The target was a DUF4334 domain-containing protein from the Colletotrichum destructivum species complex, possibly one domain of it: MPKTLEQQFAELTKAGRIEEAAVIAVFDQLKAIPPEFMLGKWDGFPIDTSHTATEQPFKWAGKDFRSLDDVDPVREIKYRGLLTAGMIYDDFPRIDSFRFVDENTVLGAMEDKNVENNRPVWFYMRRM

The starting binder was a nanobody (VHH), numbered here sequentially along its chain: EVQLVESGGGLVQAGGSLRLSCVASGINIEDDFLAWYRQPPGNERDWVATIIGSNGIYADSVKGRFTVSRDNAKNTLYLQMNSLEPEDTATYYCWDHDNRIWGQGTLVTVSS

The site comprised the target's K31 to P34 loop, helical E36 and F37, loop residues L39 and E103, and strand residues E76, L83, F100 and R127. At the start, the binder's CDR1 laid F33 against target K31, I33, P34 and F100. Framework W47 and CDR2 T50 hydrogen-bonded to target E36, while CDR3 formed salt bridges from D98 to target K31 and from R100 to target E76.

All structures were computer models, and effects on binding were predicted from them, not measured. Each variant was built on the best design so far, the incumbent, and compared with it.

## Variant 1: two valines in CDR2

N55V and I57V together, written N55->V/I57->V, left the modelled likelihood of binding about unchanged, and the starting design remained the incumbent. V55 rested against target E103 where asparagine had hydrogen-bonded, and position 57 stayed peripheral. Binder W47 and T50 lost their hydrogen bonds to target E36, perhaps offset by new packing on target F37 and F100.

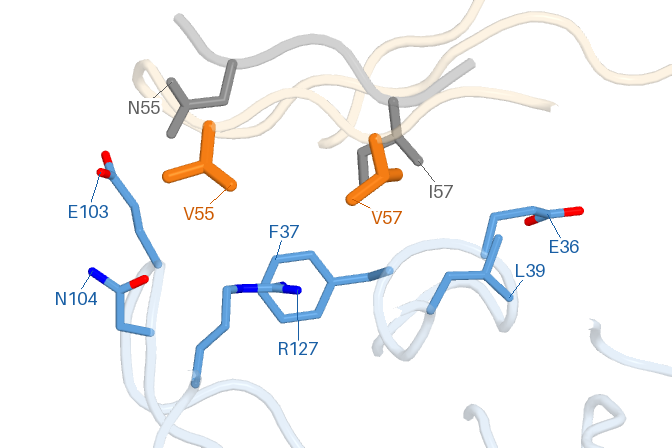
I57->V/N55->V near target E36, F37, L39 and E103, with old side chains gray, new ones orange and target residues blue. Only one of the repeated predictions is pictured each time, with dashes for its possible hydrogen bonds; the discussion ignores those that don't recur across predictions.

## Variant 2: positions 57 and 100

I57->L/R100->W was far less likely to bind, by the model. No reliable pose emerged. Binder R100 had paired with target E76 and hydrogen-bonded to the backbone of target L83. Tryptophan cannot form that salt bridge, a plausible cause, though the two mutations were not separated.

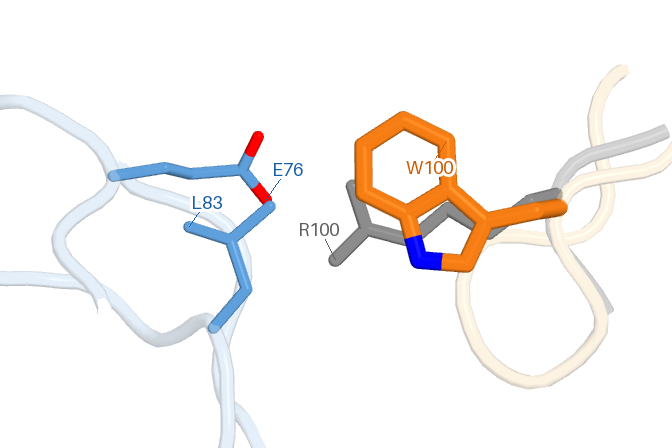
R100->W beside target E76 and L83.

## Variant 3: serine at 33

F33->S lowered the predicted chance of binding. The binder's ring had covered target K31, I33, P34 and F100, whereas serine only grazed K31. The nanobody shifted, finding some new packing but losing its hydrogen bonds to target E36, which suggested that the ring helped set the pose.

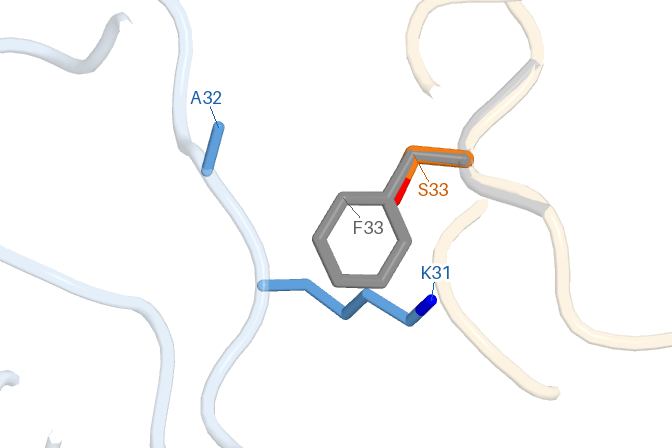
F33->S near target K31 and A32, with the old binder laid onto the new pose.

## Variant 4: all three CDRs

E30->K/I57->L/H97->F was more likely to bind, by the model, and became the incumbent. Binder F97 gave up histidine's hydrogen bond to target E76 but lay against target A32 as well as I33 and P34, a nonpolar stretch suited to a phenyl ring. L57 settled against target E36, which isoleucine had only brushed. Position 30 had no lasting contact before or after. This variant alone could not apportion the credit.

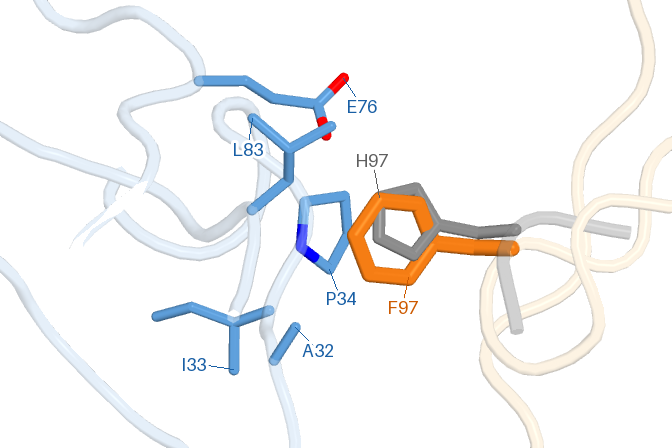
H97->F with target A32, I33, P34 and E76.

## Variant 5: positions 52, 55 and 98

With I52->T/N55->I/D98->R, binding became less likely in the model. Binder T52 kept target F37 but lost E103, and I55 could not replace asparagine's hydrogen bond to that glutamate. R98 removed the salt bridge to target K31 and found no steady partner. Any of these losses could have contributed.

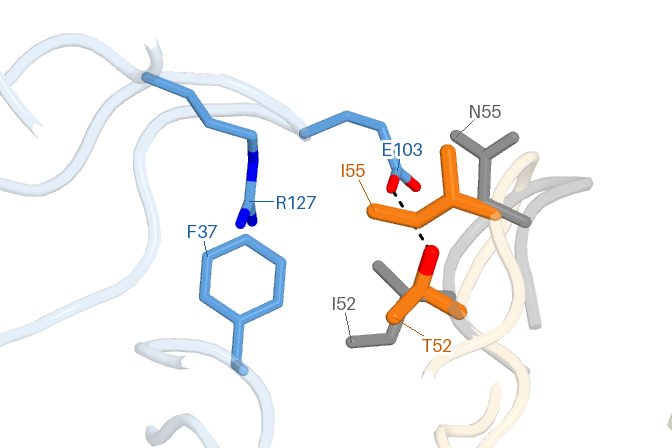
I52->T/N55->I near target F37, E103 and R127.

## Variant 6: histidine at 97

The reversion F97->H was less likely to bind, by the model. Histidine still touched target A32, I33 and P34 and regained its hydrogen bond to target E76. This isolated the benefit of binder F97: a nonpolar ring apparently outweighed that bond, perhaps because histidine costs more to remove from water.

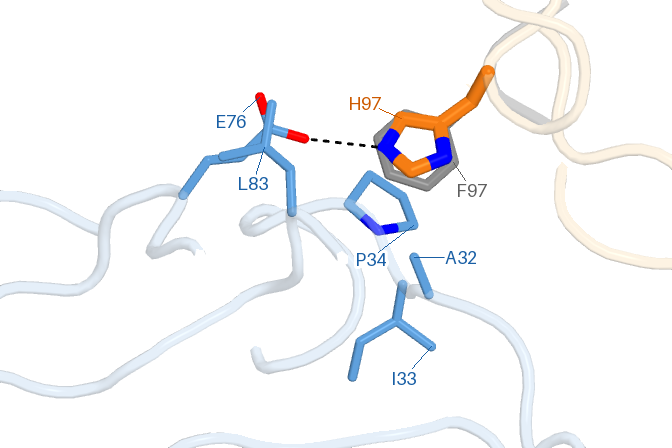
F97->H with target A32, I33, P34 and E76.

## Variant 7: positions 55 and 97

The model made N55->Y/F97->H far less likely to bind. Binder Y55 traded a hydrogen bond to target E103 for packing on E103 and R127. H97 bonded to target E76 but retained only P34 of the target loop, and binder T50 no longer packed against target E36. The drop exceeded that of F97->H alone, implying an added cost from tyrosine.

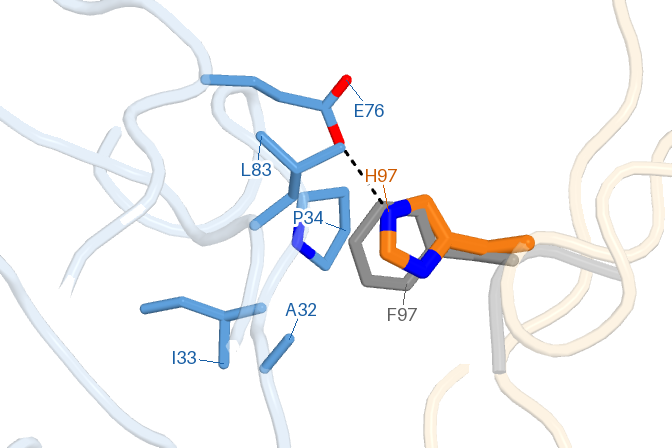
F97->H among target A32, I33, P34, E76 and L83.

## Variant 8: positions 55 and 99

N55->L/N99->H raised the predicted likelihood of binding, and both mutations were carried forward. Binder L55 exchanged the hydrogen bond to target E103 for hydrophobic contact with target F37. Binder S54 picked up E103 through a backbone hydrogen bond, and I52 gained target P34 and F100. CDR2 thus seemed to cover more nonpolar surface while keeping the glutamate partnered. Position 99 had no steady contact either way, making leucine the likelier, though unproven, cause.

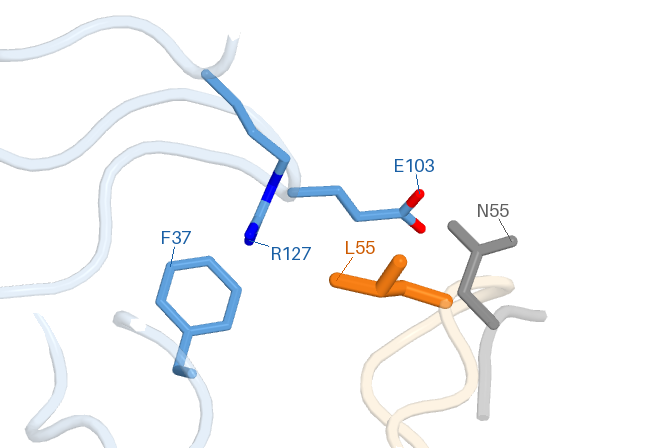
N55->L beside target F37, E103 and R127.

## Variant 9: alanine at 56

G56->A was more likely to bind, by the model, and took over as incumbent. Neither residue held a contact with the target, so the effect appeared indirect. Binder F33 gained target F37 and L55 gained target E103, while I52 lost target P34 and L57 lost target E36. Alanine restricts a backbone more than glycine and may have steadied CDR2, but the contacts alone did not explain the gain.

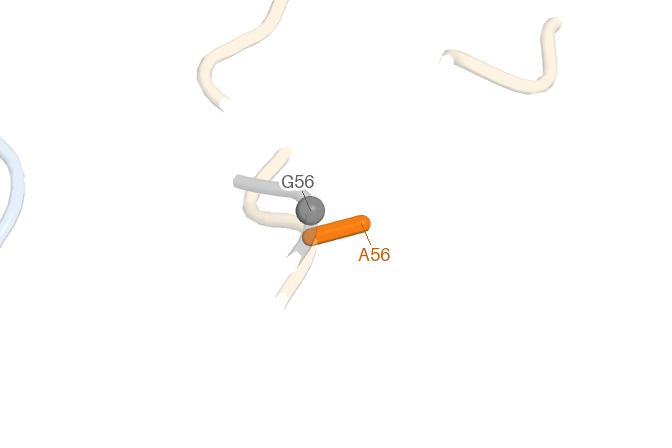
G56->A, with no target residue close enough to be drawn.

## Variant 10: positions 30 and 53

K30->E/G53->R was about as likely to bind as the incumbent, by the model, and was not kept. Binder R53 reached target F100 and E103, where glycine had merely skirted E103, and position 30 stayed out of the interface. Binder F33 and L57 both left target F37, possibly cancelling the gains.

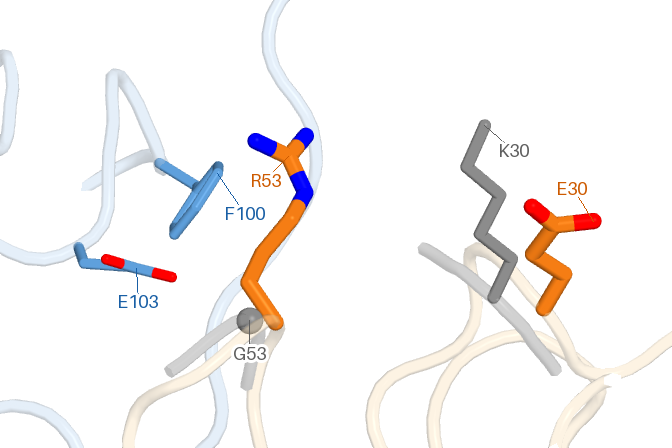
G53->R/K30->E, with target F100 and E103.

## Variant 11: positions 55 and 98

The predicted chance of binding fell steeply with L55->N/D98->E. Binder N55 touched target E103 but lost F37. E98 preserved the salt bridge to target K31, yet binder F33 came off that lysine, and T50 let go of target E36, which bonded to binder Y37 instead. Keeping the charge pair was not enough, although neither mutation could be singled out.

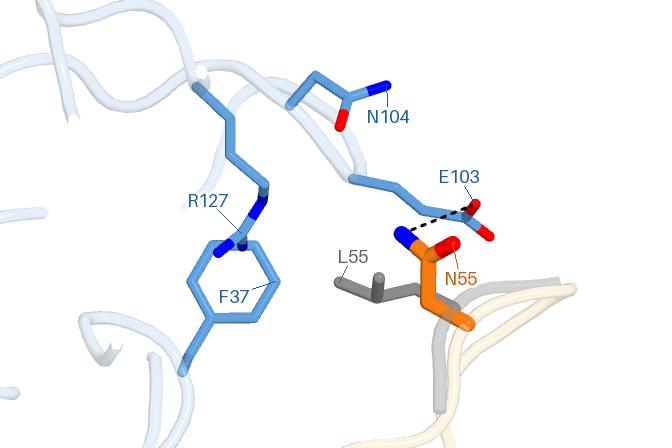
L55->N near target F37, E103 and R127.

## Variant 12: positions 55 and 100

L55->I/R100->P was much less likely to bind, by the model, which could not place it with confidence. Proline lacks the charge and hydrogen-bond donors that binder R100 had offered target E76 and L83, and might distort CDR3. Isoleucine's different branching could also have disturbed the fit on target F37.

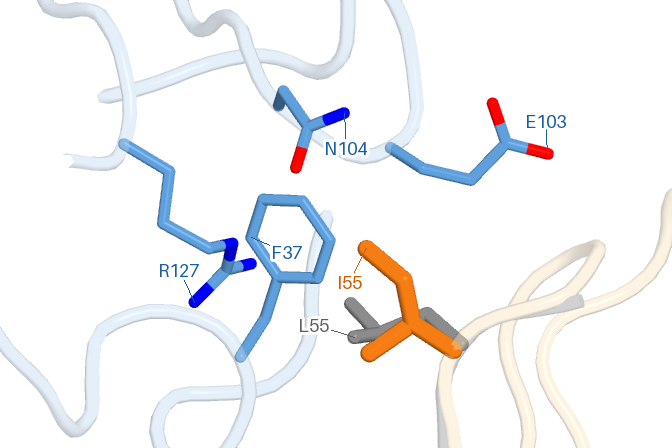
L55->I near target F37, E103 and R127.

## Variant 13: positions 31, 33 and 100

For D31->T/F33->N/R100->K, binding was predicted to be far less likely. The pose was too uncertain to supply contacts. Asparagine removed the binder's ring at 33, already a costly loss in variant 3. Lysine kept the charge at 100, but may not have bridged target E76 and L83 as arginine's broader head had.

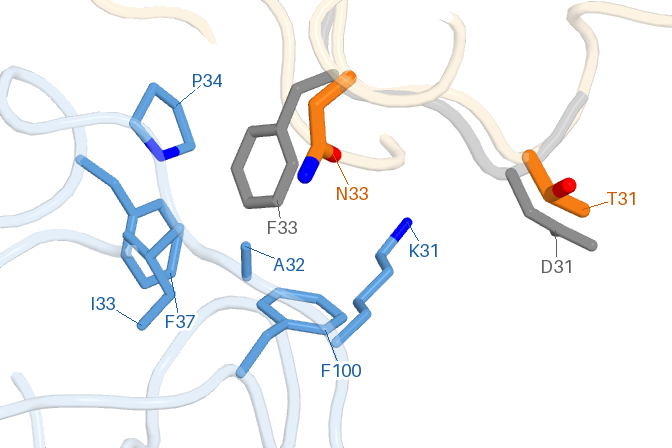
F33->N/D31->T laid onto the earlier design's pose, near target K31, I33, P34, F37 and F100.

## Variant 14: leucine at 53

G53->L made binding less likely, by the model. Leucine added packing on target F100 and E103, and other contacts formed too, but binder F33 and L57 lost target F37, just as in variant 10. A large side chain here seemed to gain contacts at the expense of that ring.

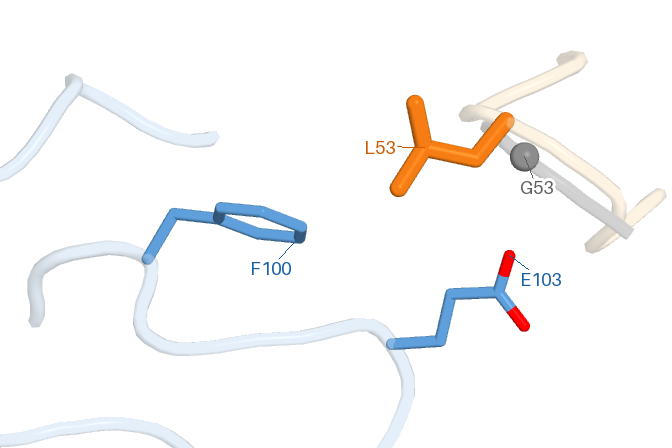
G53->L beside target F100 and E103.

## Variant 15: three charges in CDR2

T50->K/G53->E/L55->R sharply reduced the modelled likelihood of binding. No dependable complex formed. Although positive side chains might seem to suit target E36 and E103, lysine may have been too long for binder T50's place, and R55 removed the leucine on target F37. Binder E53 could also have repelled target E103.

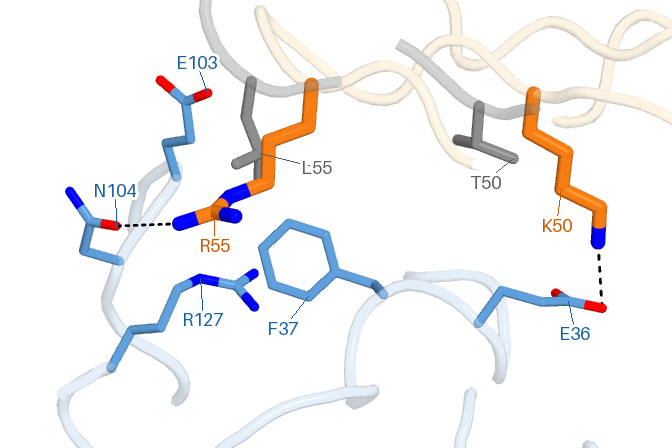
L55->R/T50->K with target E36, F37 and E103.

## Variant 16: larger CDR2 side chains

By the model, T50->R/L55->F/L57->F was far less likely to bind. Its placement was unresolved. Binder T50 had fitted against target E36 and both leucines against target F37, so enlarging all three may have overcrowded that helix.

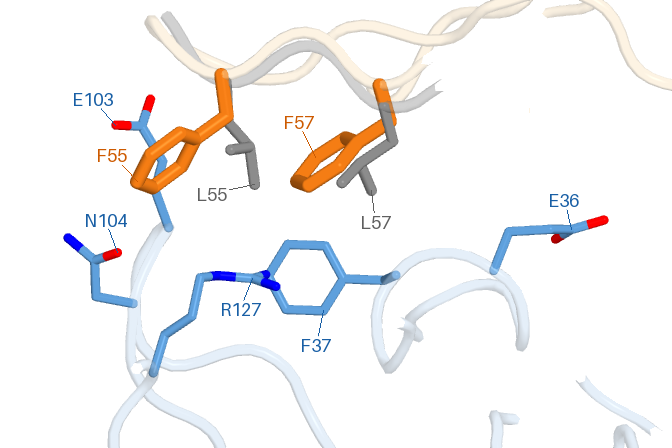
L55->F/L57->F with target E36, F37 and E103.

## Variant 17: positions 50 and 97

T50->N/F97->V had a much lower predicted chance of binding. It yielded no trustworthy pose. Valine was probably too short to cover target A32, I33 and P34 as binder F97 had, and asparagine, though polar, may not have reproduced threonine's fit with target E36.

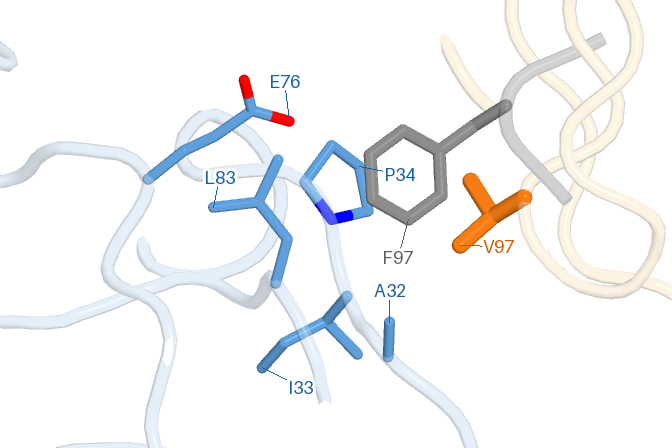
F97->V near target A32, I33 and P34.

## Variant 18: tyrosine at 31

D31->Y was less likely to bind, according to the model. The backbone hydrogen bond to target K31 survived, but binder F33 and L57 slipped off target F37 while other packing formed on target P34 and E36. That rearrangement, or losing a negative charge near the lysine, might have been responsible.

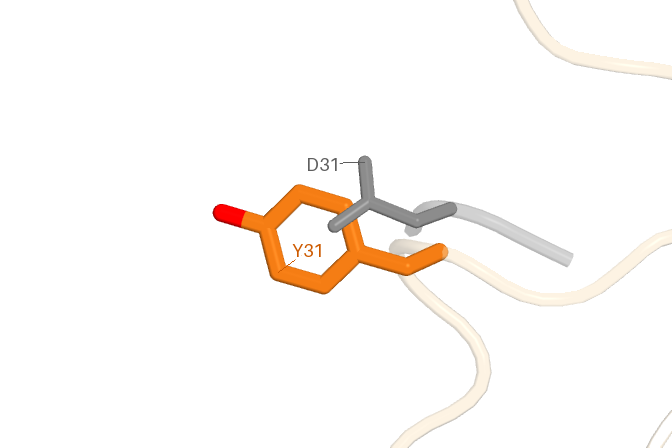
D31->Y, with no target residue near enough to be drawn.

## Variant 19: tryptophan at 52

I52->W left the nanobody far less likely to bind, by the model. Tryptophan kept target F100 but exchanged target F37 for E103. Binder T50 lost its hold on target E36, and S54 lost its backbone hydrogen bond to target E103, suggesting that the bulky ring displaced its CDR2 neighbours.

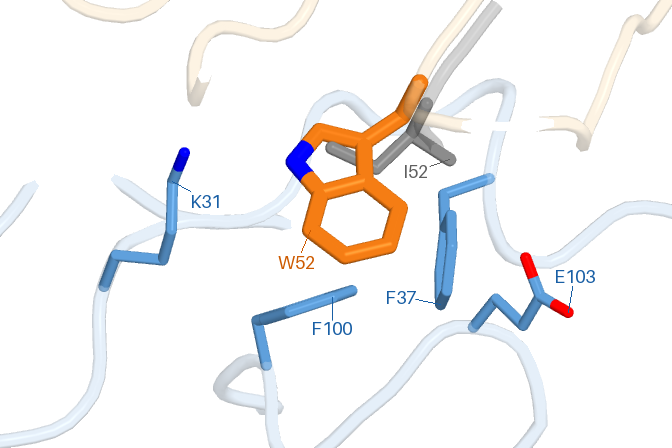
I52->W among target K31, F37, F100 and E103.

## The final design and the target's preferences

The best design was variant 9, carrying E30->K/N55->L/G56->A/I57->L/H97->F/N99->H. By the model it was far more likely to bind than the start, with a confidently predicted interface.

Its sequence was: EVQLVESGGGLVQAGGSLRLSCVASGINIKDDFLAWYRQPPGNERDWVATIIGSLALYADSVKGRFTVSRDNAKNTLYLQMNSLEPEDTATYYCWDFDHRIWGQGTLVTVSS

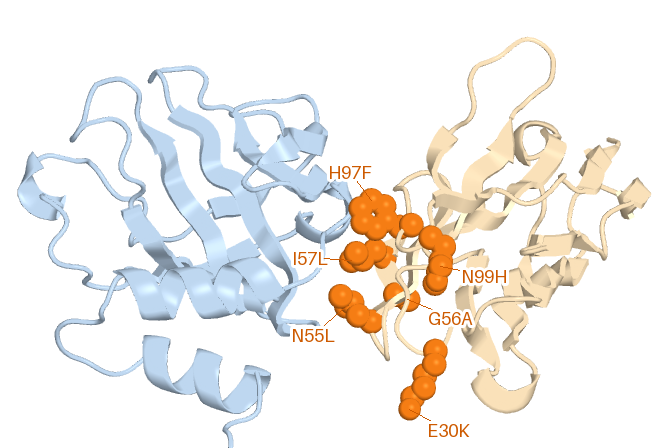
The whole final complex, with the target pale blue, the binder pale orange and side chains that differ from the start as orange spheres.

The predictions favored a hydrophobic centre. Binder F33 and F97 covered the target's K31 to P34 loop, and single mutations supported phenylalanine at both. Medium-sized aliphatic residues, binder I52, L55 and L57, joined F33 around target F37, with alanine preferred to glycine at 56.

Around that centre they favored keeping the polar partners: binder T50 for target E36, S54 for target E103, D31 and D98 for target K31, and R100 for target E76 and L83. Every variant that replaced binder T50 or R100 lacked a reliable pose, although each carried other mutations too.

The predictions argued against polar replacements for either phenylalanine, tryptophan at binder position 52, and tyrosine at 31 or 55, and they showed no benefit from bulk at 53. An added contact or hydrogen bond was a poor guide by itself, especially when it came at the cost of packing on target F37.